# Substitutions in a minibinder against a DUF3240 domain-containing protein

An aspartate ringed by lysine and arginine from the binder marks the site on this target, a DUF3240 domain-containing protein from Gammaproteobacteria. The binder is a helical miniprotein of 63 residues. All structures and binding outcomes here are computed predictions, and none comes from an experiment.

Target sequence: MKILLVLNIPPALEDDMVDYLLEMEEVRGFTSFAAQGHGGGEQLTVTEQVSGRRKRVQFEIIIDEDIADRVIAGLSTRVGKDIAYWQLPVSGIGHT

Starting binder: SAEGLTEEEKAEARRELLELFQGGQAGLRELLDKRTDPERRQLIEDRIAAKVERYERKLAEIN

Folding the sequences together gives this model.
């Protein structure tokens, strides 16, 4: 079953995350973008005080659920810590 | 940053960093060995070199 795997990570891990996902042949592609995190009760840095946000990078990957389980299982040993993840079912997929 | 860490905490951080680096390098090397296209191979080699540089910078921050 296809799912959308979402990974929300510290920017410092971005390049290592890309390397990790490239190793997974079943991962045909992914999108990443800069994101702002809000909440969590953490102290804000000077930059966060000016912008009102914590810097994150979000990755979005459409893959089979069993492949997503393998991606998740390797995150802490192959990429790093402070990685939030979740997944959503995908009801349809296509392109023109 | 490593400011305020004990020597034991620094040693643990170095070990964890090395393990992540070694795993990542092994993965990229495996990917490289599967490719024959020179352009693709060069892109992977560039990522291998960049990972070494990131590892060295992160290690220096601990030391």
């Amino acid at each position: 079953m296809k799912i959308l795997l979402v990974l929300n990570i510290p920017p410092a891990l971005e390049d290592d995350m890309v390397d990790y996902l490239l190793e997974m042949e079943e991962v045909r592609g992914f999108t990443s973008f800069a994101a702002q995190g809000h909440g969590g009760g953490e102290q804000l840095t000077v930059t966060e005080q000016v912008s009102g946000r914590r810097k994150r990078v979000q990755f979005e990957i459409i893959i089979d659920e069993d492949i997503a389980d393998r991606v998740i299982a390797g995150l802490s040993t192959r990429v790093g810590k402070d990685i939030a993840y979740w997944q959503l079912p995908v009801s349809g997929i296509g392109h023109t | 940053s490593a400011e305020g860490l004990t020597e034991e905490e620094k040693a643990e951080a170095r070990r964890e960093l090395l393990e992540l680096f070694q795993g990542g390098q092994a993965g990229l090397r495996e990917l490289l060995d599967k490719r024959t296209d020179p352009e693709r191979r060069q892109l992977i080699e560039d990522r291998i070199a960049a990972k070494v540089e990131r590892y060295e910078r992160k290690l220096a921050e601990i030391n």

That aspartate is the target's Asp19, which forms an acidic patch with Asp15 and Asp16, facing binder helix 2. Binder helix 1 reaches a second target patch around Arg78. Each variant is compared with the reference, the best design so far, beginning with the starting binder.

## K51Q

In the K51Q variant, predicted binding is weaker than in the reference. Lys51, on binder helix 2, forms salt bridges with target Asp16 and Asp19. With neutral glutamine, no reliable bound arrangement emerges, suggesting that the starting design depends on this charge.

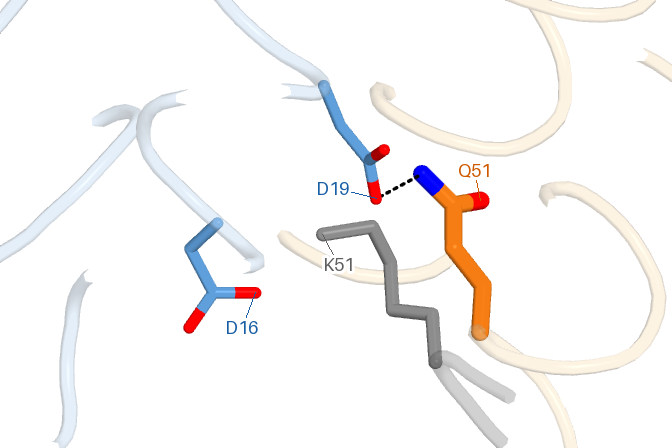
K51Q beside target Asp16 and Asp19, with the old side chain gray, the new one orange and target residues blue. Throughout, dashed lines are the polar contacts of just the one model drawn; the description keeps to bonds found in a majority of the models.

## G27N+K51Y

With G27N+K51Y in place, modelled binding falls. Gly27, on binder helix 1, only grazes target Glu23 and Arg78. Asparagine adds bulk there while tyrosine removes the charge of binder Lys51. The binder's placement becomes uncertain, and either substitution could be responsible.

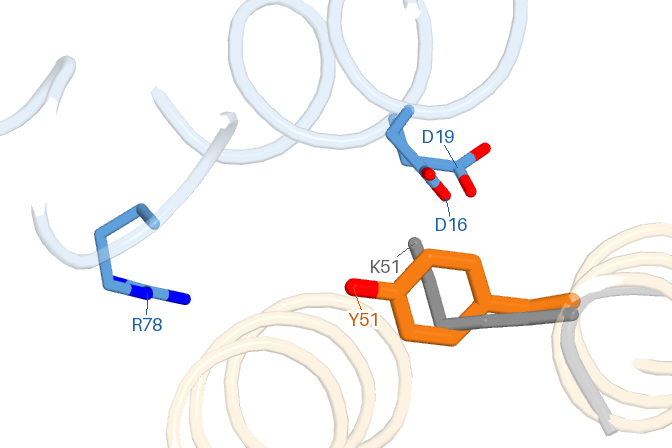
K51Y overlaid on the reference pose, near target Asp16, Asp19 and Arg78.

## R35A+K51A

In the computation, R35A+K51A appears to compromise binding. Binder Arg35 lies in a loop without lasting target contact, so losing the salt bridges of Lys51 is the likelier cause, although no dependable complex confirms this.

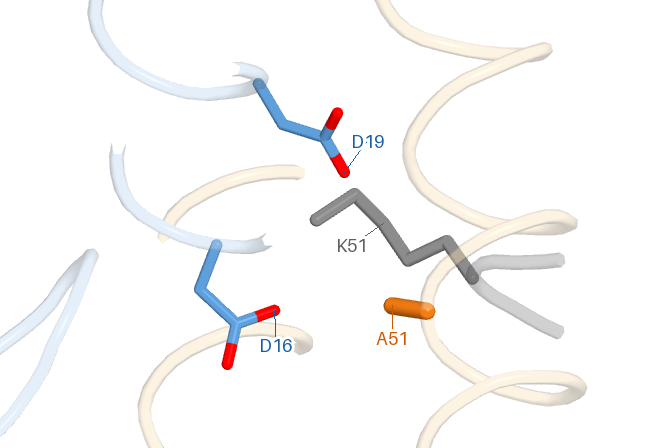
K51A beside target Asp16 and Asp19.

## G24R

For the G24R variant, predicted affinity falls relative to the reference. Gly24, on binder helix 1, sits just within reach of target Glu23 and Arg78. The new geometry is unresolved, but a long, positive side chain may crowd this gap or repel Arg78.

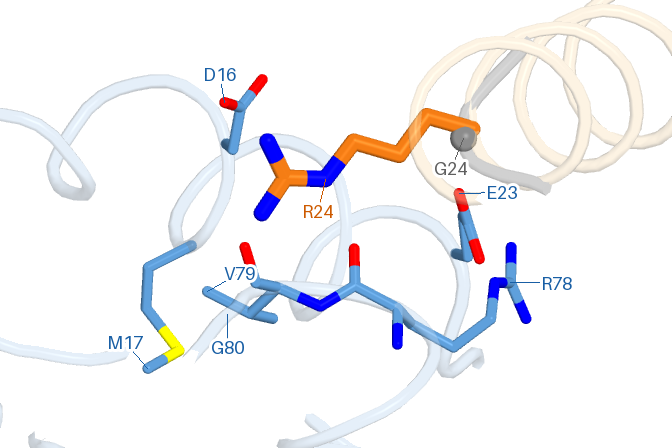
G24R overlaid on the reference pose, with target residues including Glu23 and Arg78.

## K34A+R47A

The expected effect of K34A+R47A is weaker binding. Binder Lys34 pairs with target Glu25, while binder Arg47 pairs with target Asp19, lies against Val18 and Leu22, and hydrogen-bonds to the Asp15 backbone. Alanines offer neither charge nor reach, though the two losses cannot be weighed separately here.

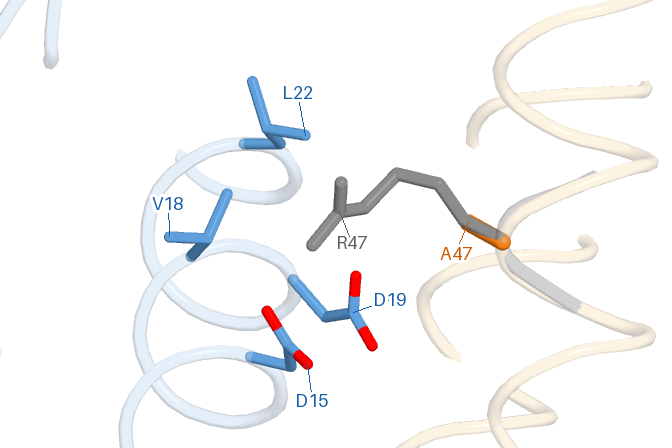
R47A overlaid on the reference pose, near target Asp15, Val18, Asp19 and Leu22.

## L28N

The L28N variant is predicted to hold the target more weakly than the reference does. Leu28, on binder helix 1, rests against target Asp19. Asparagine is polar and less suited to a helix, which may explain why the binder no longer docks convincingly.

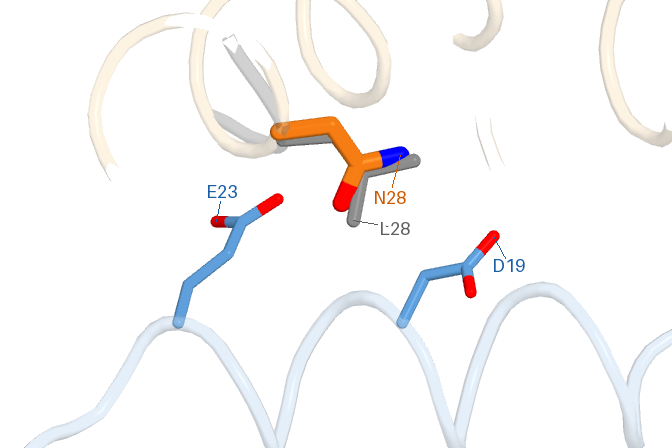
L28N overlaid on the reference pose, near target Asp19 and Glu23.

## R47K

With R47K in place, computed binding drops. Lysine keeps the positive charge facing target Asp19, yet the binder finds no clear seat. Charge alone seems insufficient: arginine's longer reach and flat guanidinium group probably let it engage the target's Asp15 backbone, Val18 and Leu22 as well.

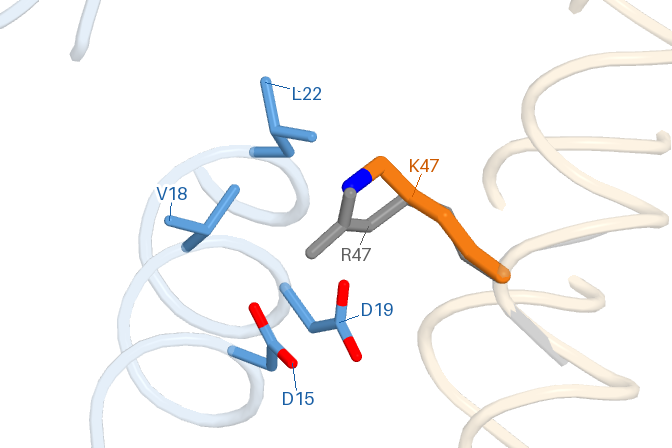
R47K beside target Asp15, Val18, Asp19 and Leu22.

## L20Y

As modelled, L20Y appears to impair binding. Leu20, on binder helix 1, nestles against the target stretch from Thr77 to Gly80. Tyrosine's rigid ring may be too large for that surface, though its own contacts cannot be assigned.

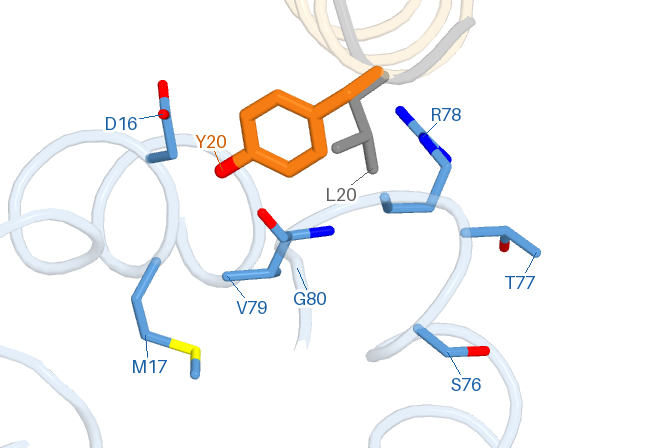
L20Y overlaid on the reference pose, with target residues including Thr77, Arg78, Val79 and Gly80.

## G23E

For the G23E variant, expected affinity declines. Gly23, on binder helix 1, makes a backbone hydrogen bond with target Arg78. Glutamate might seem a natural partner for that arginine, but no trustworthy complex results, and the contacts do not explain why.

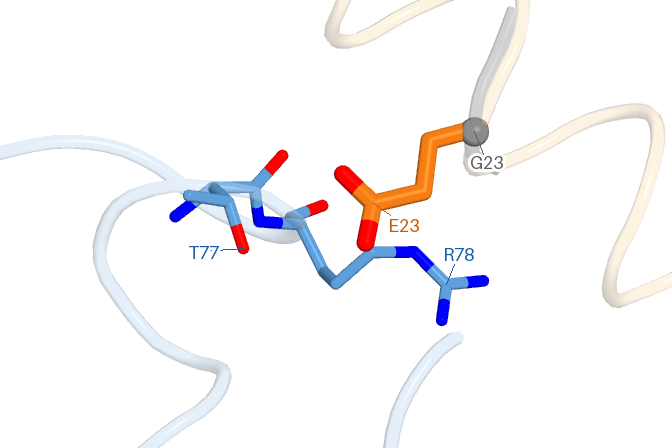
G23E overlaid on the reference pose, near target Thr77 and Arg78.

## R47A+V52A

The predicted effect of R47A+V52A is that binding gets weaker. Both positions lie on binder helix 2, but Val52 has no persistent target contact. Suspicion therefore falls on losing the arginine's hold around target Asp19, although an effect of V52A on the fold remains possible.

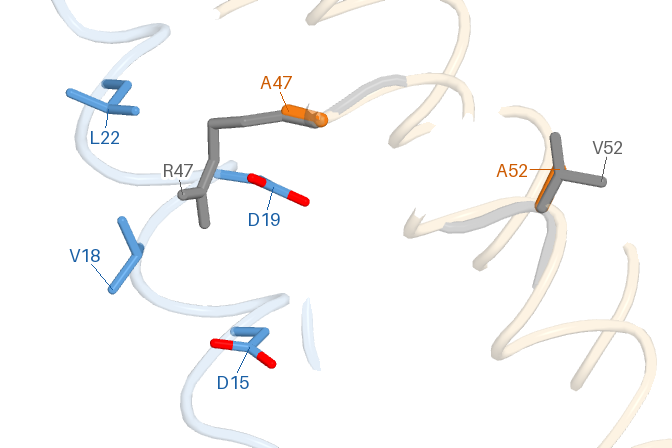
R47A+V52A overlaid on the reference pose, near target Asp15, Val18, Asp19 and Leu22.

## K58F

In the K58F variant, modelled binding is weaker than in the reference. Lys58, late in binder helix 2, forms a salt bridge with target Asp16. Phenylalanine cannot replace that pairing, which plausibly accounts for the poorly defined complex.

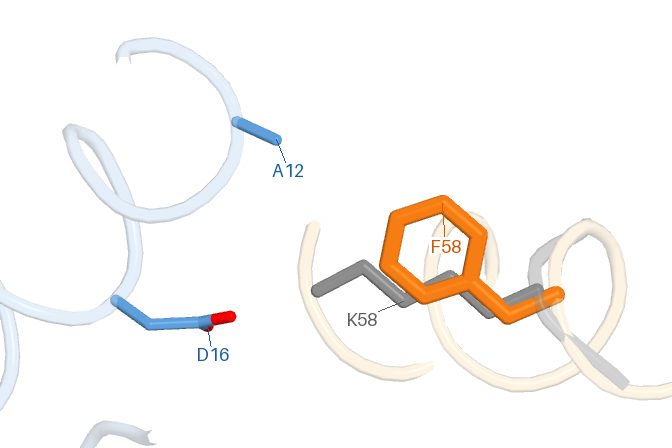
K58F overlaid on the reference pose, near target Ala12 and Asp16.

## R47M

With R47M in place, predicted binding falls. Methionine could in principle cover target Val18 and Leu22, but it cannot pair with Asp19, and the docking is uncertain. Taken with R47K, this suggests that binder position 47 needs both arginine's shape and its charge.

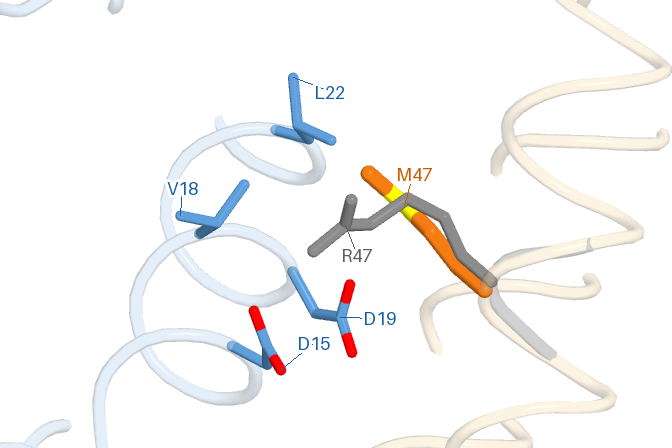
R47M overlaid on the reference pose, near target Asp15, Val18, Asp19 and Leu22.

## G27N

In the prediction, G27N alone appears to compromise binding. Binder Lys51 is intact this time, so the asparagine is enough to unsettle the complex. Glycine may be what allows helix 1 to approach target Glu23 and Arg78.

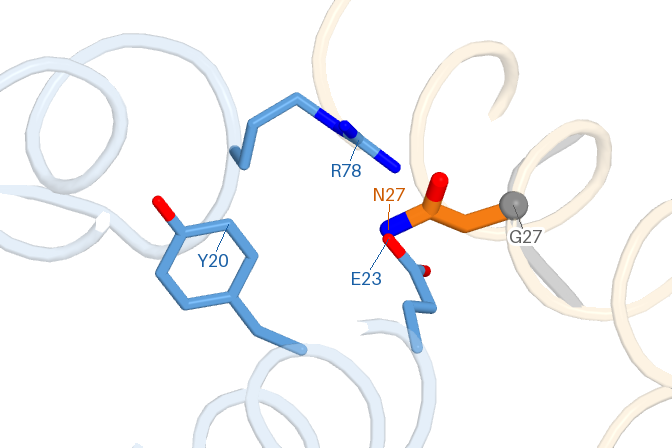
G27N overlaid on the reference pose, near target Tyr20, Glu23 and Arg78.

## K51N

For the K51N variant, computed affinity falls. A short, neutral amide cannot reproduce lysine's salt bridges with target Asp16 and Asp19, which may be why no settled interface appears. The starting binder is still the reference.

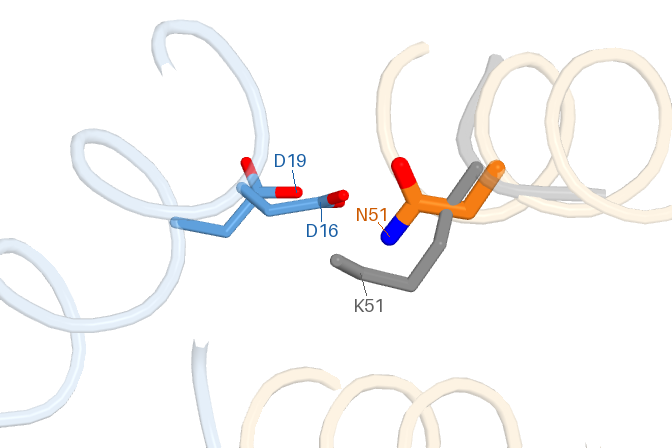
K51N overlaid on the reference pose, near target Asp16 and Asp19.

## G23N

The expected effect of G23N is stronger binding. Binder Asn23 keeps glycine's backbone hydrogen bond with target Arg78, leans against that residue, and adds a hydrogen bond to the target's Thr77 backbone. An amide can donate to a backbone carbonyl whereas charged glutamate cannot, which may explain the contrast with G23E. G23N is carried forward.

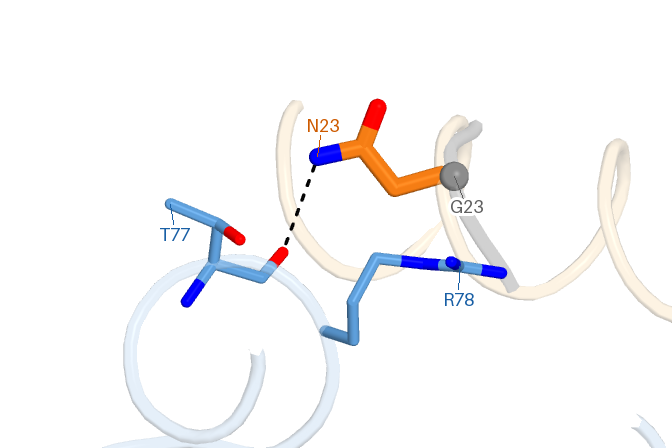
G23N beside target Thr77 and Arg78.

## G27Y+L28K

In the G27Y+L28K variant, predicted binding is far weaker than in the new reference. A large ring replaces glycine near target Glu23 and Arg78, and lysine replaces the leucine resting on target Asp19. Crowding, lost packing or both may contribute, but the binder cannot be placed reliably enough to tell.

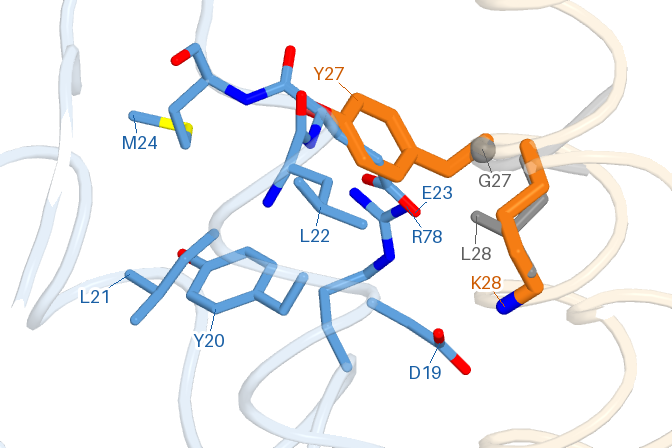
G27Y+L28K overlaid on the reference pose, with target residues including Asp19, Glu23 and Arg78.

## K34Y

With K34Y in place, modelled binding declines. Lys34, at the end of binder helix 1, forms a salt bridge with target Glu25, whereas tyrosine finds no stable partner. That uncompensated loss is the probable cause, and the reference keeps its lysine.

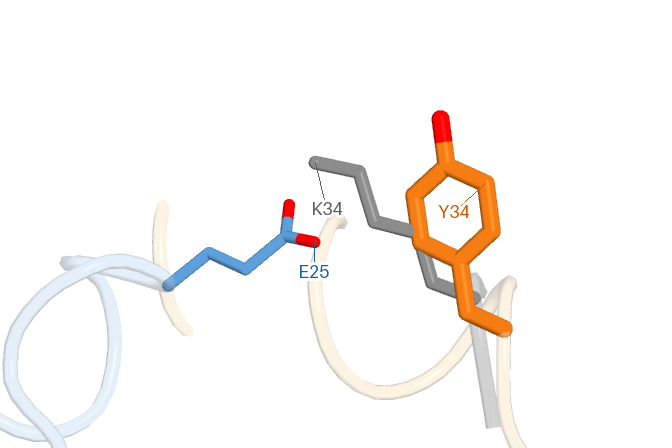
K34Y beside target Glu25.

## L20I+K51Q

As computed, L20I+K51Q appears to boost binding. Binder Ile20 contacts target Arg78 and Val79, giving up leucine's contacts with Thr77 and Gly80, while binder Glu19 now settles against target Thr77. Binder Gln51 stays against target Asp19 and trades lysine's salt bridges for a hydrogen bond to it.

K51Q alone lowers predicted binding in the starting design, but here both Ile20 and Asn23 accompany it. A better-seated helix 1 may make the charge dispensable, although neither new substitution can be credited separately. Both join the reference.

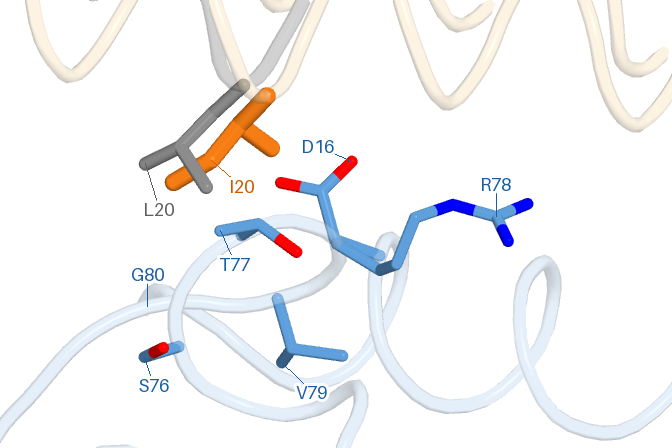
L20I with target residues including Thr77, Arg78, Val79 and Gly80.

## K58R

For the K58R variant, predicted affinity rises. In the current reference, binder Lys58 pairs with target Asp16 and also hydrogen-bonds to the target's Ala12 backbone. Arginine makes the same contacts, so these alone do not explain the gain; its broader charged group may serve both partners more easily. K58R is kept.

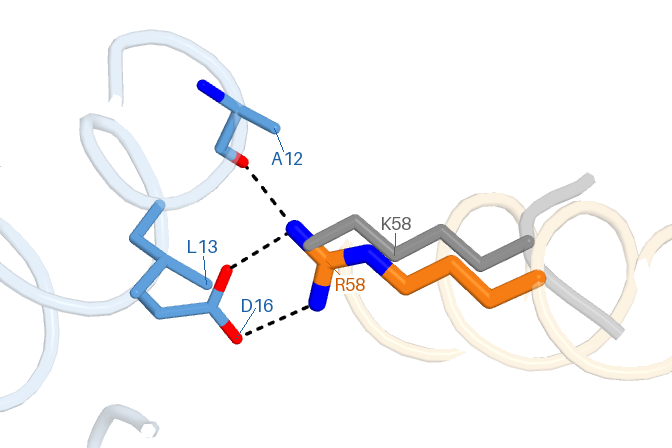
K58R beside target Ala12, Leu13 and Asp16.

## L20I+G23N+K51Q+K58R

The best design overall carries these four substitutions. Its predicted binding is far better than that of the starting binder, and its interface is modelled with confidence.

Final binder: SAEGLTEEEKAEARRELLEIFQNGQAGLRELLDKRTDPERRQLIEDRIAAQVERYERRLAEIN

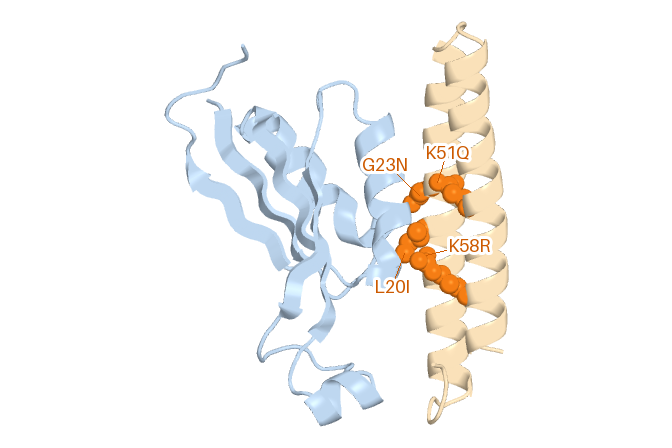
The final complex, with the target pale blue, the binder pale orange and the side chains changed by L20I+G23N+K51Q+K58R as orange spheres.

## What this target wants from a binder

The predictions favor arginines on helix 2, facing the target's acidic patch. Binder Arg47 pairs with target Asp19 while covering Val18 and Leu22. Binder Arg54, never varied, bridges target Asp16 and Asp19, and binder Arg58 links target Asp16 with the Ala12 backbone. Position 51 takes a partner for target Asp19: lysine at the start, or glutamine when Ile20 and Asn23 are present.

On helix 1, they favor aliphatic side chains at positions 20 and 28, asparagine at 23 to reach the target's Thr77 backbone, and lysine at 34 for target Glu25. In the final model, binder Leu31 also covers target Leu22 and binder Glu16 pairs with target Lys81, though neither is tested by substitution.

The predictions argue against replacing binder Arg47, even with lysine, and against aromatic rings at 20, 34 or 58, glutamate at 23 and asparagine at 28. They also favor keeping binder Gly24 and Gly27, whose value may lie in the room they leave for the target.